Variants of an antibody Fv against small nuclear ribonucleoprotein G

The target is eukaryotic small nuclear ribonucleoprotein G: MSKAHPPELKKFMDKKLSMKLNGGRHVQGILRGFDPFMNLVIDECVEMATSGQQNNIGMVVIRGSSIIMLEALQRV

The starting Fv, numbered sequentially along each chain, is: VH: EVQLVQSGAEVKKPGSSVKVSCKASGYTSTFSIMHWVRQAPGQGLEWIGEILLLNDKTKYNQKFKDRATLTVDKSTSTAYMELSSLRSEDTAVYYCARRDVYIKGGAMGVWGQGTLVTVSS VL: DIQMTQSPSSVSASVGDRVTITCKASQSISNNLAWYQQKPGKSPKLLIYKGGNLASGVPSRFSDSGSGTDFTLTISSLQPEDFATYFCQQYARGPLTFGGGTKVEIK

Modelled complex:
């Protein structure tokens, strides 16, 4: 069960993240906030298409249930 | 429907501070962002900064970073913008405006009525 | 910072005219652009956001086009209540920035 871990997410605050989502989607953006259910507010979000194309999405909420993998692109 | 009601006009002396309030009526999502924007007489719009209601995290226009403070009192649904070390060029109408992140690509969809701040000796 | 360059600065037009306002971003903002209308003494009102989405209550005579850096607001048939100042605004990344405005006034 993927569960929110506030101390772990806290260290990612204001960091650029790479996230693998359900359905093979891959996004990157800056963590602006999260809730106890691991819903993330991501700023400057970019979707990384399989073609290599980058689609600017802007600020979005990513649902915790959609996150398969999360990784910081910057030193934590 | 959400409405934003701001505090009344203020007349201030140079070097002082002003704190403008912005009360939201109706439901406000924690995934909302409260923006502050000003407009000097006869001029365009200038973004001051924003506060995410979820965690009170702020971002500021670099121009205002050392003088502006944005806060929110969630118990009263009221946002505040404080601007210190006032100068005459800070004379403007100050607006609060709300953006909901969950709304499809949303922009500043709800604006307060504005607060005139006049800085003169 | 993303600079927004809006033109023209003013338009003199008659009721029924087609009015076109342009907005250029200094770098790509994809479709993260909004248009606002402001009447004297009033706060701005959102018209259009994120590529063709009309805000609630906005008449269909308002439309926009563009993506990337070049954007256009069109009023297909100007009405008396449309005489106002119009602003574009990018919200792709901070600091959020506005165009300089276009005043649409009676000819």
């Amino acid at each position: 069960m993927s569960k929110a871990h506030p101390p772990e997410l806290k260290k990612f605050m204001d960091k650029k993240l790479s996230m693998k989502l359900n359905g093979g989607r891959h996004v990157q953006g800056i963590l602006r906030g999260f809730d106890p259910f691991m819903n993330l507010v991501i700023d400057e979000c970019v979707e990384m298409a399989t073609s290599g194309q980058q689609n600017n999405i802007g600020m979005v909420v990513i649902r915790g249930s959609s996150i398969i993998m999360l990784e910081a692109l910057q030193r934590v | 429907e959400v409405q934003l009601v701001q505090s009344g006009a203020e007349v201030k002396k140079p070097g002082s501070s002003v704190k403008v309030s912005c009360k939201a009526s109706g439901y406000t999502s924690t995934f909302s962002i409260m923006h502050w924007v000003r407009q000097a007489p006869g001029q365009g719009l200038e973004w001051i900064g924003e506060i995410l209601l979820l965690n009170d995290k702020t971002k500021y226009n670099q121009k205002f970073k050392d003088r502006a403070t944005l806060t929110v009192d969630k118990s009263t649904s009221t946002a505040y913008m404080e601007l210190s070390s006032l100068r005459s060029e800070d004379t403007a109408v100050y607006y609060c405006a709300r953006r909901d992140v969950y709304i499809k690509g949303g922009a500043m969809g709800v604006w307060g009525q504005g607060t005139l701040v006049t800085v003169s000796s | 910072d993303i600079q927004m360059t809006q033109s023209p600065s003013s338009v003199s037009a008659s009721v029924g005219d087609r009015v076109t306002i342009t907005c250029k971003a200094s770098q790509s903002i994809s479709n993260n652009l909004a248009w606002y209308q402001q009447k004297p003494g009033k706060s701005p009102k959102l018209l259009i956001y994120k590529g063709g989405n009309l805000a609630s209550g906005v008449p269909s005579r308002f439309s926009d086009s563009g993506s990337g850096t070049d954007f256009t607001l069109t009023i297909s048939s100007l009405q008396p209540e449309d005489f106002a100042t119009y602003f574009c605004q990018q919200y792709a990344r901070g600091p959020l920035t506005f165009g300089g405005g276009t005043k649409v006034e009676i000819k």

All structures and binding changes here are computational predictions rather than laboratory measurements.

The first variant is heavy L54F, in CDR-H2, where the leucine rests on G33 and F34 of a target strand. The mutation is computed to be strongly unfavorable. No reliable pose emerges, but a rigid ring may be too bulky so close to the target backbone.

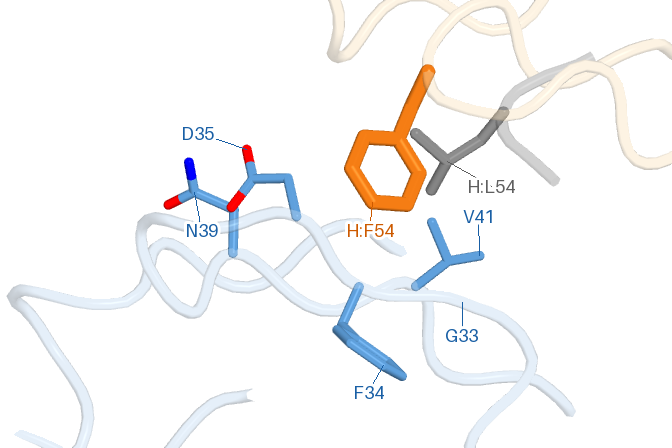
Heavy L54F near target G33 and F34, with the old side chain gray, the new one orange and the target blue. Here and below, any dashes link polar atoms that lie close in one sampled model; the discussion ignores those that don't recur across predictions.

Heavy R99I changes a CDR-H3 arginine that only grazes target M59. This too is computed to be strongly unfavorable, and the binding geometry becomes uncertain. So marginal a contact does not explain the loss.

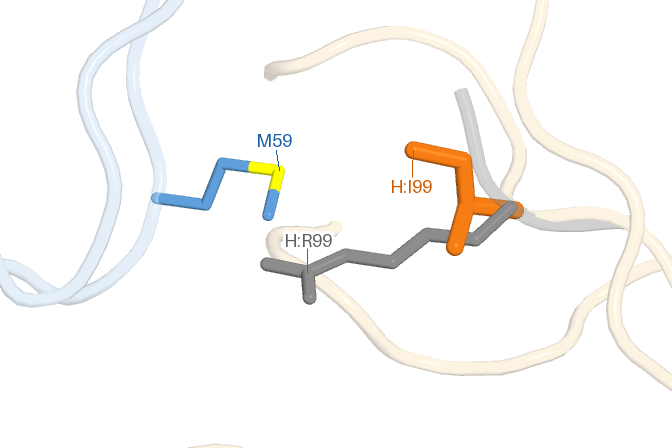
Heavy R99I beside target M59, overlaid on the parent pose.

In heavy L52Y + light R93K, the original leucine lies against target R32 and V41, and the arginine against target E44. The pair is computed to be very unfavorable, with no dependable pose. Tyrosine may crowd the site, though its effect cannot be separated from the lysine's.

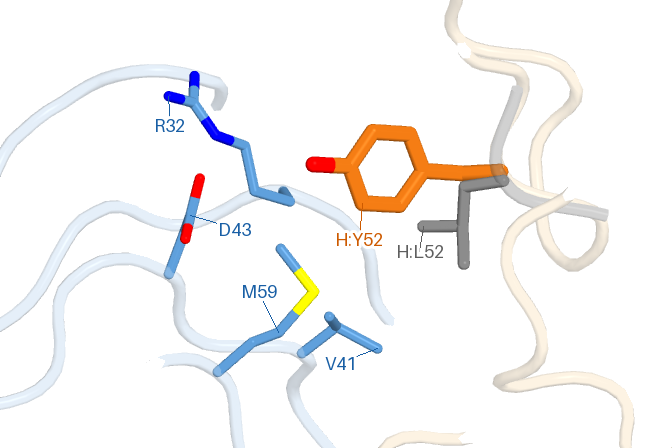
Heavy L52Y among target R32, V41, D43 and M59.

Heavy L52E + heavy L54E replaces the leucines that together cover target R32, G33, F34 and V41. The result is computed to be highly unfavorable, and its contacts are unresolved. Although glutamate could in principle pair with target R32, burying charges against valine and backbone probably costs more than that would return.

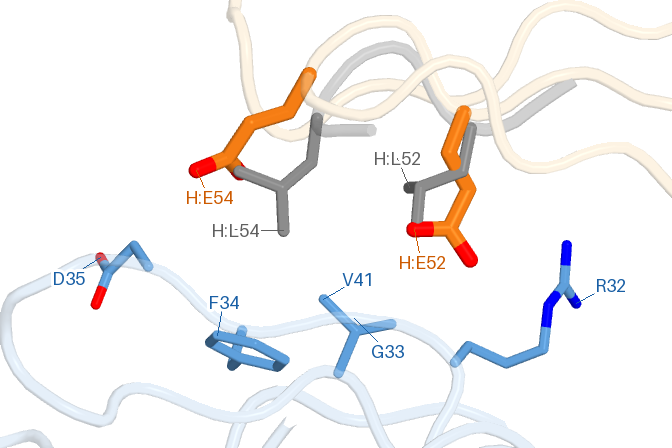
Heavy L52E + heavy L54E overlaid on the parent pose, near target R32, G33, F34 and V41.

Next, heavy R99K + light R93I alters the arginines that respectively brush target M59 and lean on target E44. It is computed to be unfavorable and yields no trustworthy pose. Keeping the charge at heavy 99 may not be enough, or removing the charge beside target E44 may hurt.

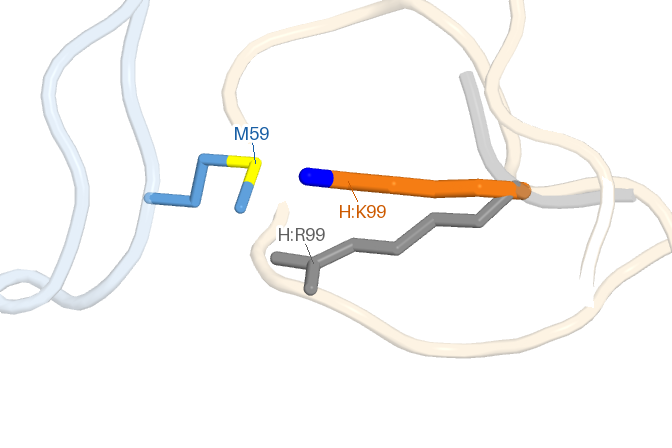
Heavy R99K beside target M59, overlaid on the parent pose.

Heavy L52I + light K50F changes the leucine on target R32 and V41 and a CDR-L2 lysine that just reaches target I57. The combination is computed to be unfavorable, with its placement unclear. Isoleucine branches closer to the backbone and may fit less well, but losing the lysine could matter as much.

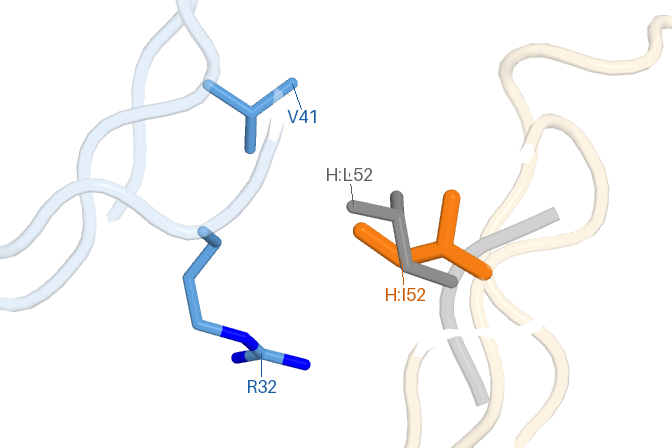
Heavy L52I overlaid on the parent pose, with target R32 and V41.

Heavy I33M + heavy L54F involves a CDR-H1 isoleucine touching target M59 and, again, the leucine on target G33 and F34. This variant is computed to be unfavorable, though less severely than heavy L54F alone. Flexible methionine may offset some of the ring's cost, but there is no firm pose to show how.

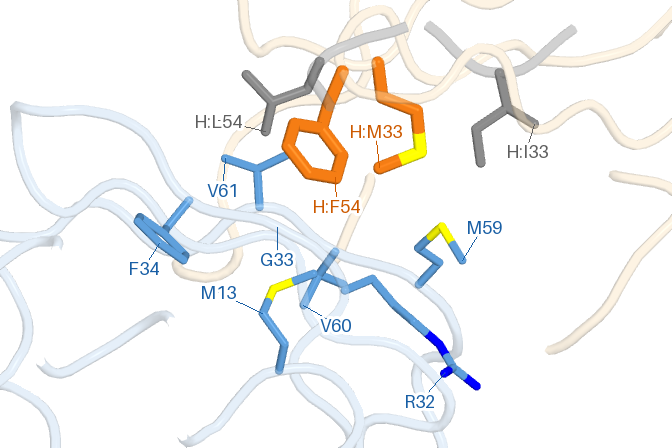
Heavy I33M + heavy L54F near target G33, F34 and M59.

Light N32G removes a CDR-L1 side chain that skims target N56, I57 and G58. Its removal is computed to be unfavorable and leaves the complex poorly defined. Those faint contacts explain little, although glycine might loosen the loop.

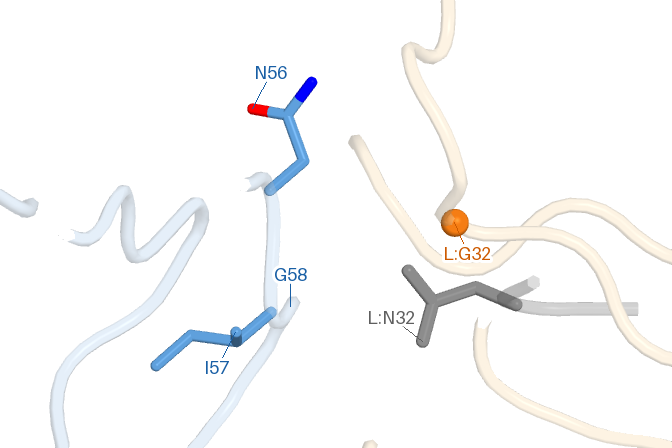
Light N32G alongside target N56, I57 and G58.

In heavy Y102E + light S30T, the CDR-H3 tyrosine starts against target V61, and the CDR-L1 serine scarcely meets target N56. Together the mutations are computed to be strongly favorable, and both enter the parent sequence. Glutamate keeps the V61 contact and adds a salt bridge to target R63, while threonine settles against N56 and hydrogen-bonds to its backbone. Pairing opposite charges is a plausible source of the gain, but this variant isolates neither mutation.

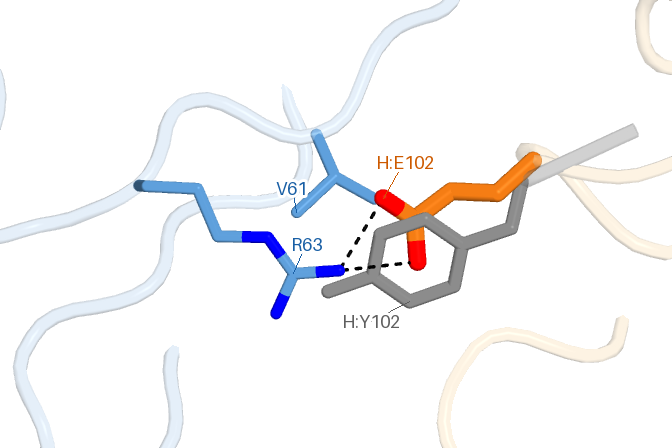
Heavy Y102E with target V61 and R63.

Heavy R99Y + light N32D changes the arginine, which now rests on target M59, and the asparagine at the fringe of target N56, I57 and G58. Against the updated parent sequence, it is computed to be very unfavorable. No clear pose is available, so a poorly fitting ring and an unpaired carboxylate both remain possible causes.

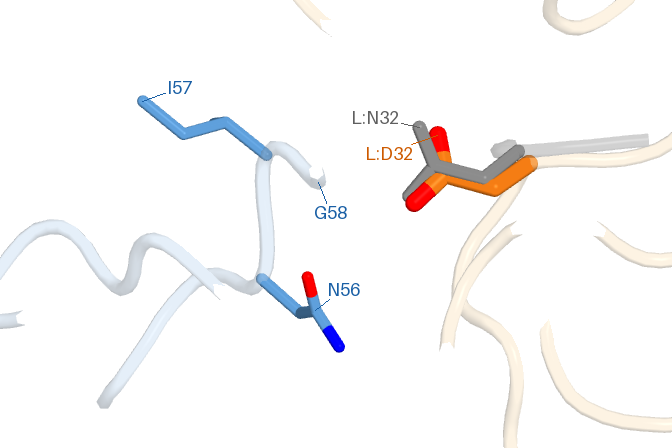
Light N32D overlaid on the parent pose, by target N56, I57 and G58.

Heavy I33F + heavy L53T replaces the isoleucine on target M59 and a leucine with no consistent target contact. The outcome is computed to be highly unfavorable, and the Fv cannot be placed reliably. Phenylalanine may overfill the space at M59, or threonine may weaken the internal support of CDR-H2.

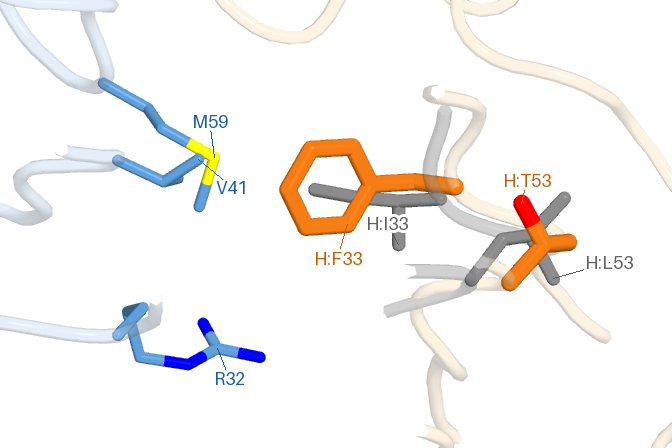
Heavy I33F + heavy L53T overlaid on the parent pose, with target R32, V41 and M59.

In heavy V101I + light T30S, the valine lies across target M59, V60 and V61, and the threonine hydrogen-bonds to the backbone of target N56. This pair is computed to be favorable and is carried forward, returning light 30 to serine. Isoleucine retains the valine's contacts and also reaches target V41, while serine preserves the threonine's interactions. The extra carbon probably fills out the hydrophobic contact, though it is not tested alone. The hydrogen bond evidently does not require threonine.

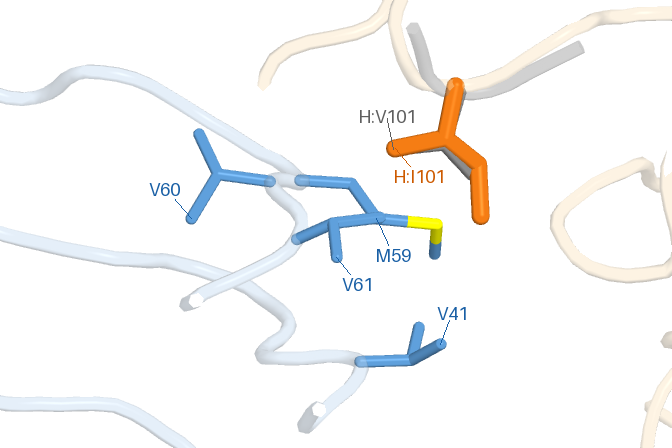
Heavy V101I among target V41, M59, V60 and V61.

Heavy N55R + heavy R99L swaps an asparagine hydrogen-bonded to the backbone of target R32, along with the arginine on target M59. The variant is computed to be strongly unfavorable, without a settled pose. A long cation at heavy 55 could lose that bond and repel R32, and leucine at heavy 99 may add its own penalty.

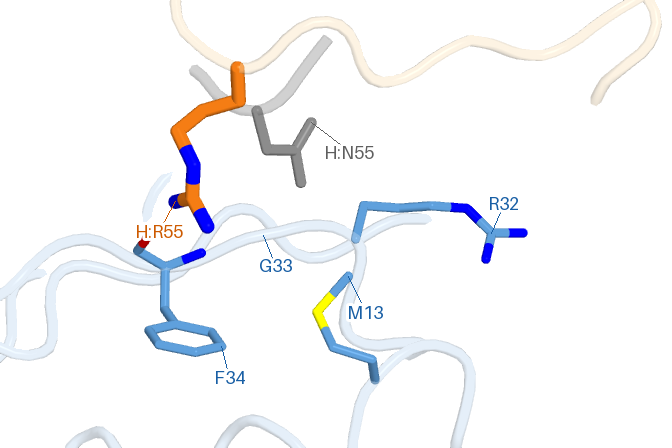
Heavy N55R overlaid on the parent pose, near target M13, R32, G33 and F34.

Heavy L54T + heavy E102Q alters the leucine over target G33 and F34 and the glutamate that touches target V61 and pairs with target R63. It is computed to be very unfavorable, leaving the new contacts uncertain. Threonine offers less nonpolar surface and neutral glutamine cannot form a salt bridge, so either could be responsible.

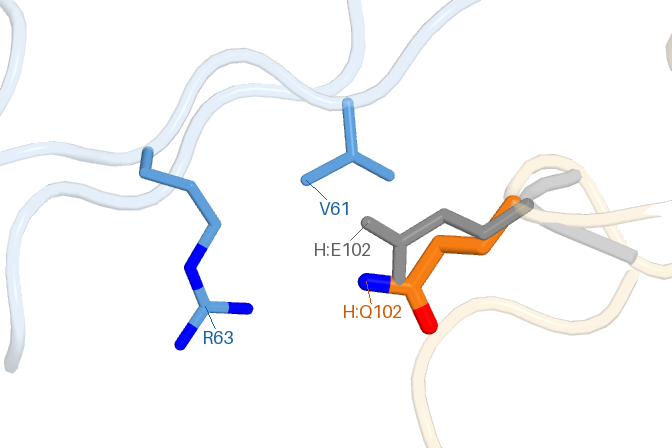
Heavy E102Q with target V61 and R63.

Heavy I33L moves the branch point of a side chain lying on target M59. The mutation is computed to be favorable and joins the parent sequence. Leucine touches the same methionine, so no new partner explains the gain. A subtly better fit is the likely reason.

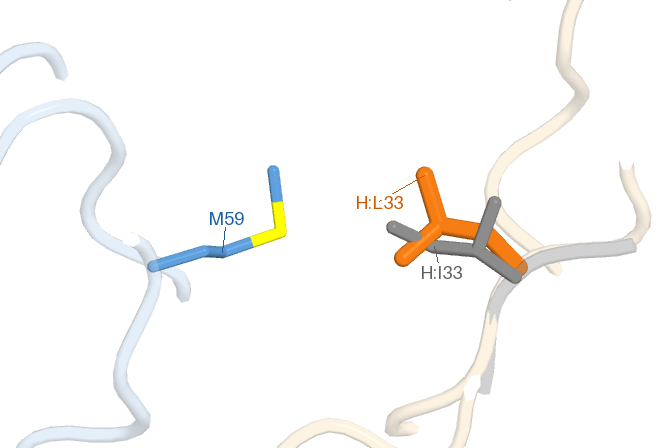
Heavy I33L beside target M59.

Heavy F31H exchanges a CDR-H1 ring seated on target N39, V41 and V61. The exchange is computed to be strongly unfavorable. Histidine keeps V61 and hydrogen-bonds to target D35, but gives up N39 and V41. Elsewhere, packing is lost between heavy K59 and target R32, heavy I101 and target V41, and light R93 and target E44. The larger, nonpolar ring appears to seat the wider interface in a way that the hydrogen bond cannot replace.

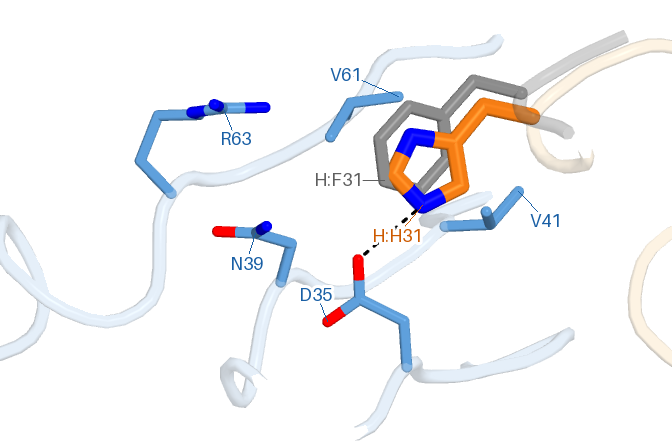
Heavy F31H among target D35, N39, V41 and V61.

The best design overall carries heavy I33L + heavy V101I + heavy Y102E and is computed to be strongly favorable relative to the start: VH: EVQLVQSGAEVKKPGSSVKVSCKASGYTSTFSLMHWVRQAPGQGLEWIGEILLLNDKTKYNQKFKDRATLTVDKSTSTAYMELSSLRSEDTAVYYCARRDIEIKGGAMGVWGQGTLVTVSS VL: DIQMTQSPSSVSASVGDRVTITCKASQSISNNLAWYQQKPGKSPKLLIYKGGNLASGVPSRFSDSGSGTDFTLTISSLQPEDFATYFCQQYARGPLTFGGGTKVEIK

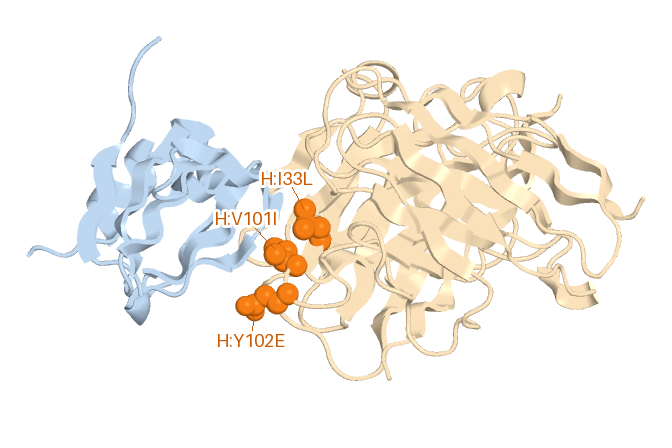
The final complex, with the target pale blue, the Fv pale orange and side chains that differ from the start as orange spheres.

The predictions favor a binder that covers the hydrophobic patch of target V41, M59, V60 and V61 with closely fitting nonpolar side chains: phenylalanine at heavy 31, leucine at heavy 33 and isoleucine at heavy 101. Along the target strand from R32 to F34, they favor keeping leucines at heavy 52 and 54, with asparagine at heavy 55 to hydrogen-bond to the backbone.

Around that core, they favor glutamate at heavy 102 opposite target R63, and arginines at heavy 99 and light 93 against target M59 and E44, respectively. Light N32 is worth keeping despite its faint contacts, as is light K50, which hydrogen-bonds to the backbone of target I57 in the final model.

The clearest things to avoid for predicted binding are histidine at heavy 31, phenylalanine at heavy 54, isoleucine at heavy 99 and glycine at light 32. Paired mutations also caution, less directly, against rings at heavy 33 or 52, polar or charged replacements for the leucines at heavy 52 and 54, and loss of the negative charge at heavy 102.